# Tuning a nanobody against a CBM-cenC domain-containing protein

The target was a CBM-cenC domain-containing protein, and its binding site spanned several strands and the loops around them. The binder was a 124-residue nanobody.

Target sequence: MIGCVALLIAALPAGTAAQTAPGAVAQPSIFDKAVNAPGIGWAPYGPNQSAKQVPAPEVPGGNAVQIKVSKAGANPWDSGAAYPTIKPIAAGDTMLVMVFLRAPNATDAAPVTIPVGAGGSEPPYTTIATEPVQVGPSWKRYYVSGVATQAYAAGKANITVQLAGAKQVIEVGPAFLIDLGPGFDRSKLPHN

Starting nanobody: EVQLLESGGGEVQPGGSLRLSCAASGFTISDSLLSWYRQAPGKQREWVSTIGIFGNTYYAESVKGRFTISRDNAKNTLYLQMSSLRAEDTAVYYCARMGAGPRPPPGSGGRPVWGQGTLVTVKP

Backbone model:
């Protein structure tokens, strides 16, 4: 059971990226289509929260951001984390969010609900994708997809996790906002 | 009031160096994800570099090895050290505080803030 998480980490972000094969011709990967910088480029925001980098050997790069929300907000977006884009997004493109999450104080029987998505980073904060995901105590990859109905210049969109829905501790690992271009069949994308 | 003010732009010969500064007020830069972007005449704004909250740095491929992002928390100032400048580096350079979820509260890593820019001209 534990091997499935390790295989996914090795197969998707590190092993299949061809960057780890010395002397080999790099193969294209879905992660080459990411519009955010690789790593853990999260920007925590909002009141009643604190953040620190923590070791996370289960996820690519071996680090994550632990965010403690000390008091629930009036809205779930009152505190959270955003991961900005570095490349533009064209109108009509199918977009896929993949994010590693864990809730160390949850249980499998009582997971926590975290809204995950992507959208504009400035008013009116238009939505590309949004879905509540159920986060347990072990590291897992979570998927959210949608269609960008307008263009976004570089830096004008972000991946979001909304954390103010409860007093909670959430660890956010590597994340990718993948631009699959127009007309991609969303039914072929991974689900939670 | 949250503000970013760039300085240090100017005219330089190919192969030259410049250091850009971005003075921040109204927030603490060590709590924020900070970036440099640039916009050449007639082009879209493009990302140059980012420094994360924990000090890790990221660079566009076109500037990797030539530009260095840094910050001085005591001066609340972000820097971009540019070297080996080329004609294609000519642009208005903007600093930005990045990061915002939907409708973030003011302050502490909230809505993105952009500076007004500083012009860098590398002579052909």
């Amino acid at each position: 059971m534990i091997g499935c998480v390790a295989l996914l980490i090795a197969a998707l972000p590190a092993g299949t990226a061809a960057q780890t094969a010395p002397g080999a011709v790099a193969q294209p990967s879905i992660f080459d289509k990411a519009v955010n910088a690789p790593g853990i480029g999260w920007a925590p925001y909002g009141p009643n929260q604190s953040a620190k980098q923590v070791p996370a050997p289960e996820v690519p790069g071996g680090n994550a951001v632990q965010i403690k929300v000390s008091k629930a907000g009036a809205n779930p977006w009152d505190s959270g984390a955003a991961y900005p884009t570095i490349k533009p997004i064209a109108a009509g493109d199918t977009m896929l969010v993949m994010v590693f999450l864990r809730a160390p104080n949850a249980t499998d029987a009582a997971p926590v609900t975290i809204p995950v998505g992507a959208g504009g980073s400035e008013p009116p904060y238009t939505t590309i994708a949004t879905e509540p995901v159920q986060v347990g105590p072990s590291w897992k990859r979570y998927y959210v997809s949608g269609v960008a109905t307008q263009a976004y210049a570089a830096g004008k969109a972000n991946i979001t996790v909304q954390l103010a829905g409860a007093k909670q501790v959430i660890e956010v690992g590597p994340a990718f906002l993948i631009d699959l271009g127009p007309g991609f069949d969303r039914s072929k994308l991974p689900h939670n | 009031e949250v503000q970013l003010l760039e300085s240090g732009g100017g005219e330089v010969q190919p192969g030259g160096s410049l250091r850009l500064s971005c003075a921040a007020s109204g927030f603490t830069i060590s709590d924020s994800l900070l970036s440099w972007y640039r916009q050449a005449p007639g082009k879209q704004r493009e990302w140059v570099s980012t420094i994360g909250i924990f000090g890790n740095t990221y660079y566009a491929e076109s500037v990797k090895g030539r530009f260095t992002i840094s910050r001085d928390n005591a001066k609340n100032t972000l820097y971009l050290q540019m070297s080996s400048l080329r004609a294609e580096d000519t642009a208005v350079y903007y600093c930005a505080r990045m990061g915002a979820g939907p409708r973030p509260p003011p302050g502490s890593g909230g809505r993105p803030v952009w500076g007004q820019g500083t012009l860098v001209t590398v002579k052909p």

At the start, the nanobody's CDR1 and CDR2 lay against the target around A43, P44, K52 and V65, while CDR3 reached W77 and the S121 to Y125 loop. Framework residues met target T85, I86 and A154 to K156. Numbering is sequential along each chain, with no antibody scheme.

Nothing was measured: all structures and binding effects were a model's predictions. A script chose the substitutions, making each variant from the best design so far, called the parent.

## 1. P104S

The P104S variant's predicted grip on the target was tighter than the starting design's. In CDR3, proline had rested against target Y125, whereas serine only grazed Y45 and Y125. Binder R45 also moved away from the like-charged target K156. Reduced repulsion or a freer backbone may have helped. P104S was carried forward.

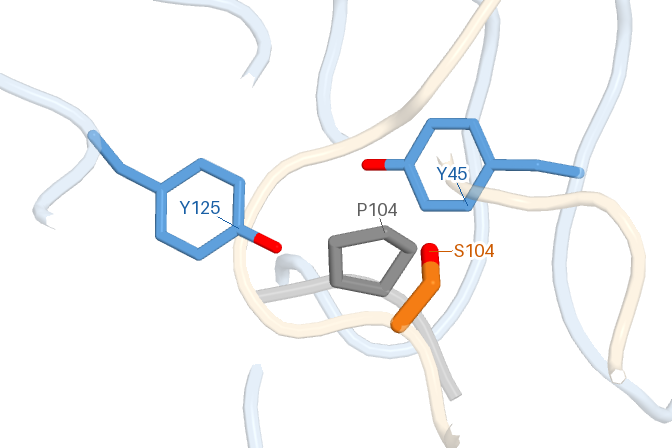
P104S near target Y45 and Y125, with the old side chain gray, the new one orange and target residues blue. In every panel, a dashed line is a polar contact in that particular model; the discussion ignores those that don't recur across predictions.

## 2. F54Q and G101M

For F54Q with G101M, the prediction was much weaker binding than the parent's. CDR2's F54 had packed against target K52, Q53 and V65, while CDR3's G101 skimmed Y45, A82 and Y125. The variant could not be placed reliably on the target. Losing the aromatic ring, replacing the glycine, or both could have been responsible.

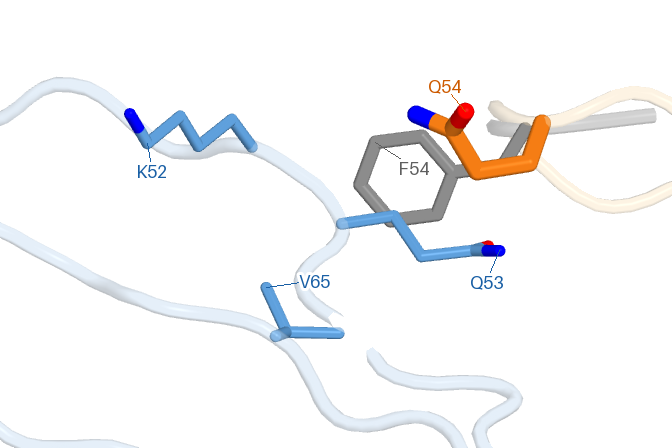
F54Q with target K52, Q53 and V65, the variant laid onto the parent's pose.

## 3. R111I

The modelled complex bearing R111I was likely looser than the parent's. This CDR3 arginine had leaned on target P123, and isoleucine touched both E122 and P123. Binder F54 and A100 also gained packing on target A51 and Y45, respectively. Perhaps a positive side chain suited the acidic E122 neighborhood better, although no salt bridge was seen.

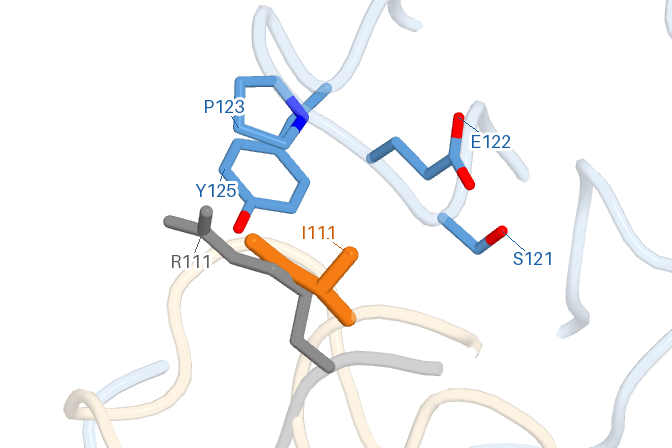
R111I beside target S121, E122, P123 and Y125.

## 4. S104F

Computed binding strength for S104F seemed lower than for the parent. Serine had brushed target Y45 and Y125, and phenylalanine merely brushed W77 and Y125. The ring apparently added bulk without finding a stacking partner, so serine stayed.

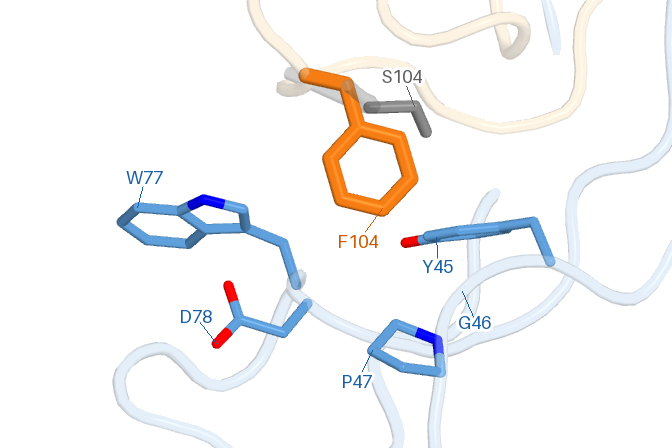
S104F with target Y45, G46, P47, W77 and D78.

## 5. G101F

Under G101F, the interface was expected to weaken. Glycine had lightly touched target Y45, A82 and Y125, but phenylalanine made no lasting contact. Glycine allows backbone shapes that other residues disfavor, and CDR3 may have relied on that freedom.

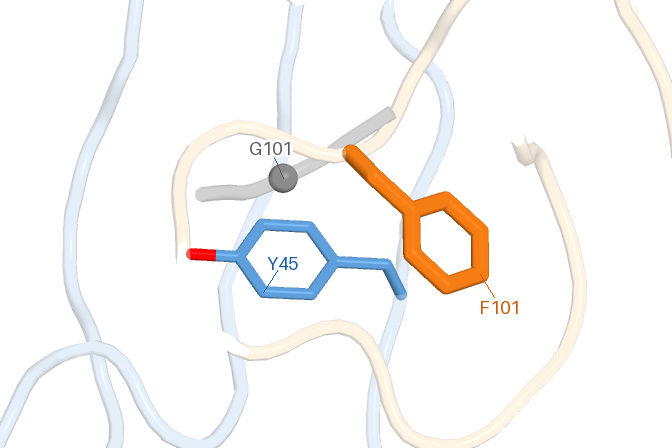
G101F near target Y45.

## 6. R103M

According to the prediction, R103M bound worse than the parent. The CDR3 arginine had lain against target W77, while methionine only skimmed W77, Y125 and Q162. Arginine's flat, charged end pairs well with aromatic rings, which may explain why methionine was a poorer fit.

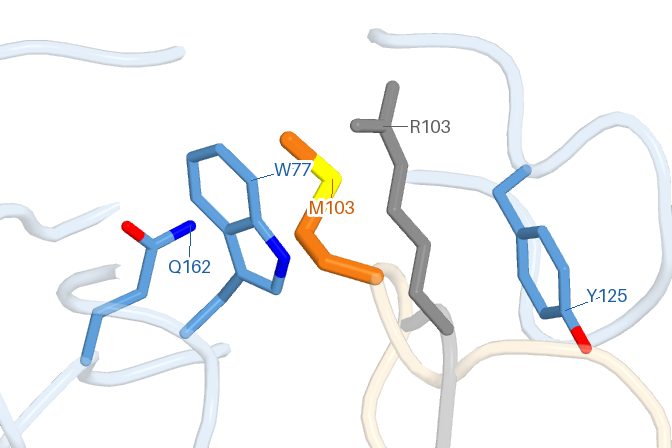
R103M with target W77, Y125 and Q162.

## 7. P102R

The P102R variant's predicted grip was far tighter than the parent's. Proline had grazed target Y45, W77, Y125 and T160, and arginine grazed only Y125. In the framework, Q44 gained packing on target P88, and R45 returned to the vicinity of target K156, suggesting that this repulsion was tolerable.

The local contacts did not explain so large a gain, though removing proline may have let CDR3 settle differently. P102R joined P104S in the parent.

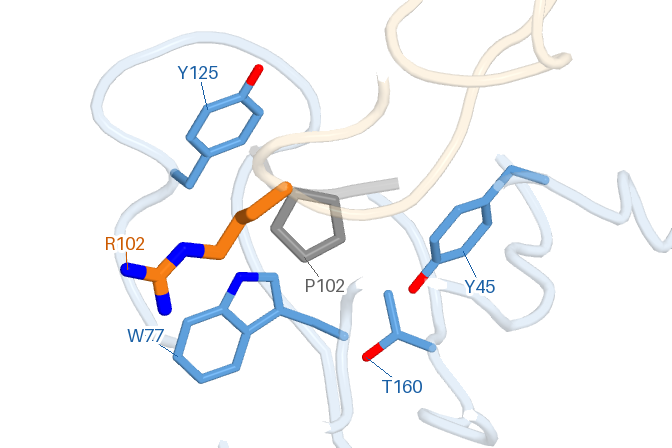
P102R with target Y45, W77, Y125 and T160.

## 8. L33T

For L33T, the computed verdict was weakened binding. CDR1's leucine had packed against target G41, A43 and P84. Threonine kept A43 and hydrogen-bonded to the backbone of target W42, but that bond apparently did not repay the lost nonpolar packing.

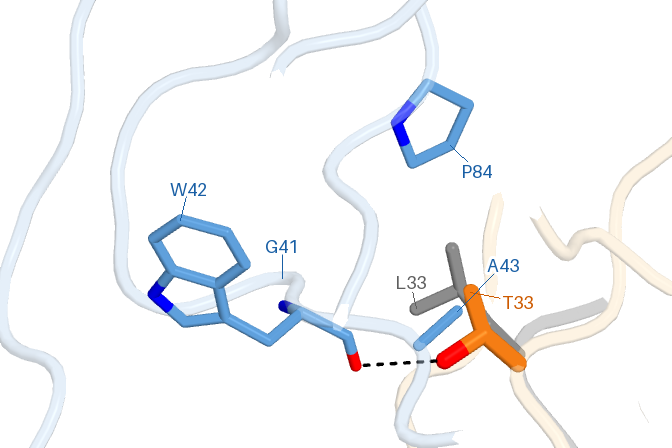
L33T among target G41, W42, A43 and P84.

## 9. G109E

The complex bearing G109E was predicted to be much looser than the parent's. This CDR3 glycine had lightly touched target P44 and Y45. Glutamate brushed only Y45, and binder Q44 lost its contact with target P88. An unpartnered negative charge may have been costly, though these sparse contacts left the cause uncertain.

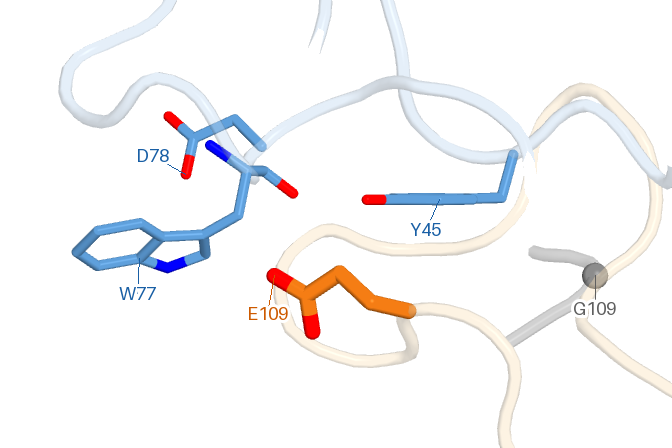
G109E with target Y45, W77 and D78, the parent laid onto the variant's pose.

## 10. Y58F and M98Y

Predicted binding strength for Y58F with M98Y was higher than for the parent. In CDR2, Y58 had only grazed target P38, G39 and I40, whereas phenylalanine packed against G39 and I40. Binder L33, W47 and T50 also closed around I40, with L33 giving up target G41. In CDR3, Y98 kept methionine's packing on target P84 and G155 and added a hydrogen bond to the G155 backbone.

Burying the hydrophobic I40 and adding a bond without sacrificing packing were both plausible benefits, but neither substitution was tried alone. Both were carried forward.

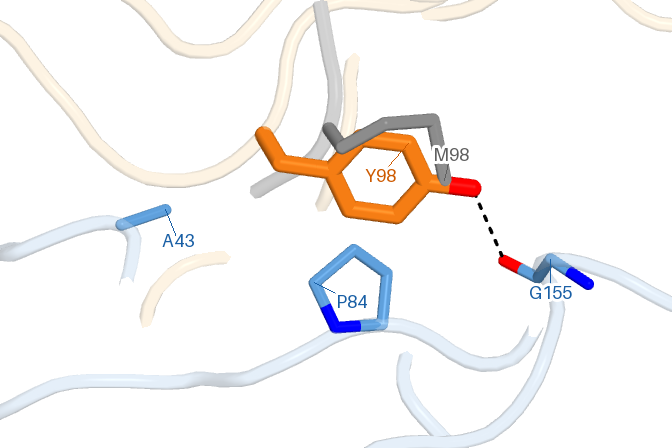
M98Y with target A43, P84 and G155.

## 11. G109W

Under G109W, the modelled interface became neither clearly stronger nor weaker. Glycine had skimmed target Y45, while tryptophan lay against G46 and P47. Binder L33 lost its packing on target P84, possibly offsetting the gain. Since so large a residue was tolerated, glutamate's earlier penalty may have reflected charge more than size, although the parents differed. Glycine was retained.

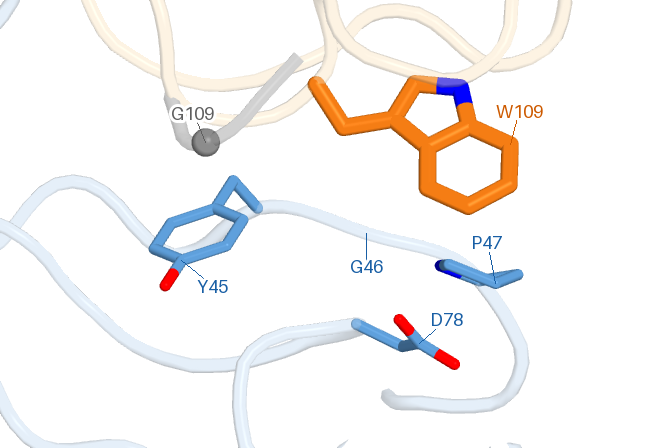
G109W with target Y45, G46, P47 and D78, the parent laid onto the variant's pose.

## 12. G99F and G107Y

According to the prediction, G99F with G107Y bound far worse than the parent. Position 99 grazed target A43, P44 and Y45 both before and after, while position 107 traded a faint contact with D78 for one with Y45. Binder Y98 lost its packing on target G155. Neither ring found a firm seat, and either might have distorted CDR3.

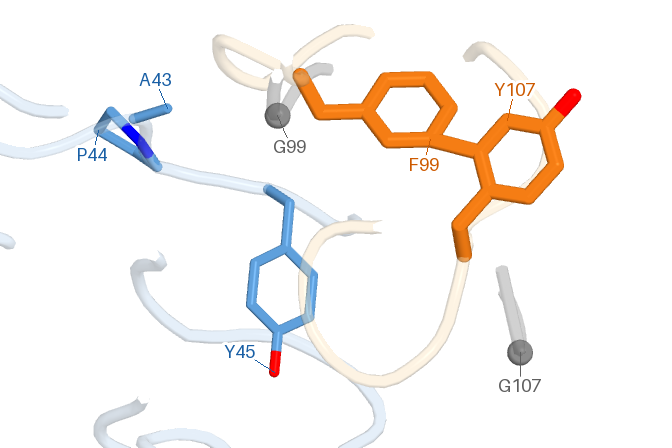
G99F and G107Y with target A43, P44 and Y45.

## 13. F54N and A100L

With F54N and A100L, the predicted grip was far looser than the parent's. F54 had covered target K52, Q53 and V65, and CDR3's A100 had formed a backbone-to-backbone hydrogen bond with target P44. No trustworthy binding arrangement emerged. As in variant 2, a polar amide had replaced F54, casting suspicion on that change, though this pair alone could not settle it.

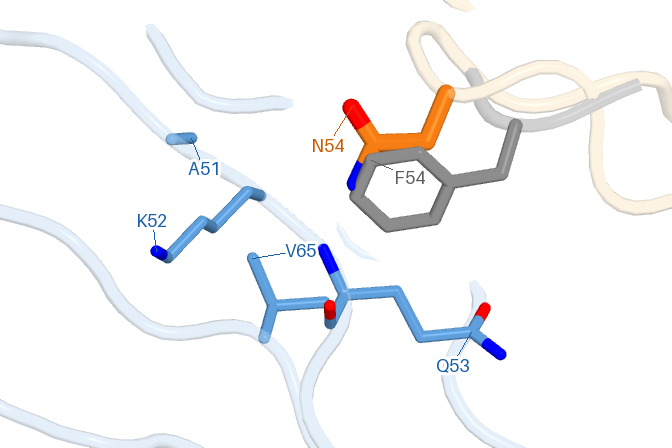
F54N with target A51, K52, Q53 and V65.

## 14. L33I

For L33I, the prediction was a large loss of binding. Isoleucine kept leucine's contacts with target I40, A43 and P84 and added W42. In CDR3, R103 gained a salt bridge with target D78, while P105 and P106 met target Y125 and W77, respectively. These gains did not explain the outcome. Isoleucine and threonine both branch next to the backbone, so that shape may have been unwelcome at position 33.

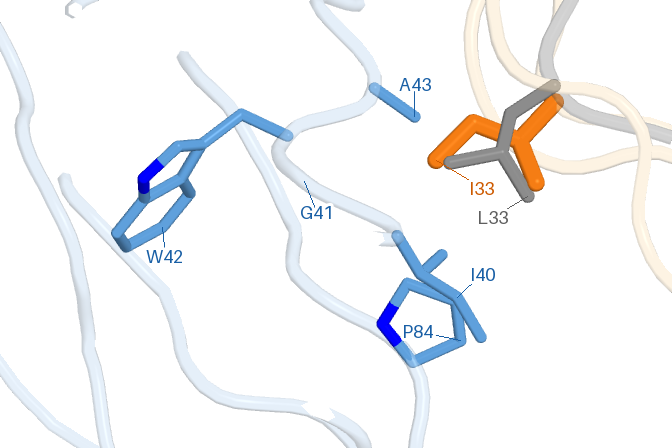
L33I among target I40, G41, W42, A43 and P84.

## 15. A100L

The modelled complex bearing A100L was likely about as tight as the parent's. The hydrogen bond to target P44 survived, as might be expected of a bond between backbones. This pointed to F54N as the main cause of the loss in variant 13. Alanine was retained.

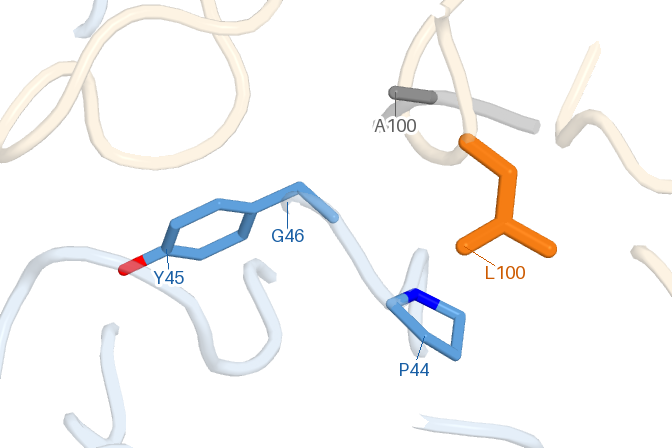
A100L beside target P44, Y45 and G46.

## The resulting design

Variant 10 was the best overall, carrying Y58F, M98Y, P102R and P104S. It was predicted to bind far better than the starting nanobody, with a confidently modelled interface.

Final sequence: EVQLLESGGGEVQPGGSLRLSCAASGFTISDSLLSWYRQAPGKQREWVSTIGIFGNTFYAESVKGRFTISRDNAKNTLYLQMSSLRAEDTAVYYCARYGAGRRSPPGSGGRPVWGQGTLVTVKP

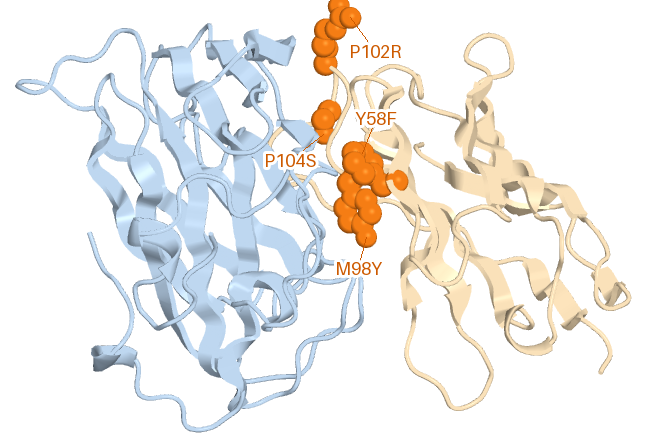
The final complex, with the target pale blue, the binder pale orange and the side chains changed by Y58F, M98Y, P102R and P104S as orange spheres.

## What this target wants

The predictions favored well-fitted nonpolar packing: binder F54 against target K52, Q53 and V65, and leucine at 33 against I40, A43 and P84. They also favored F58 and Y98 as a pair, one covering target I40 and the other bonding to the G155 backbone. Framework Y37, W47 and W114 supplied further contacts, though they were never varied.

In CDR3, the preferred residues were polar: arginine over proline at 102, serine at 104, and the original arginines at 103 and 111. Position 100 bonded through its backbone and accepted alanine or leucine, while 109 tolerated tryptophan without benefit.

The predictions argued against polar amides at 54, beta-branched residues at 33, glutamate at 109, phenylalanine at 101 or 104, and aromatic rings at 99 and 107 together. Extra contacts alone were a poor guide, so the favored approach was to preserve the nonpolar anchors and be sparing with hydrophobic bulk in the middle of CDR3.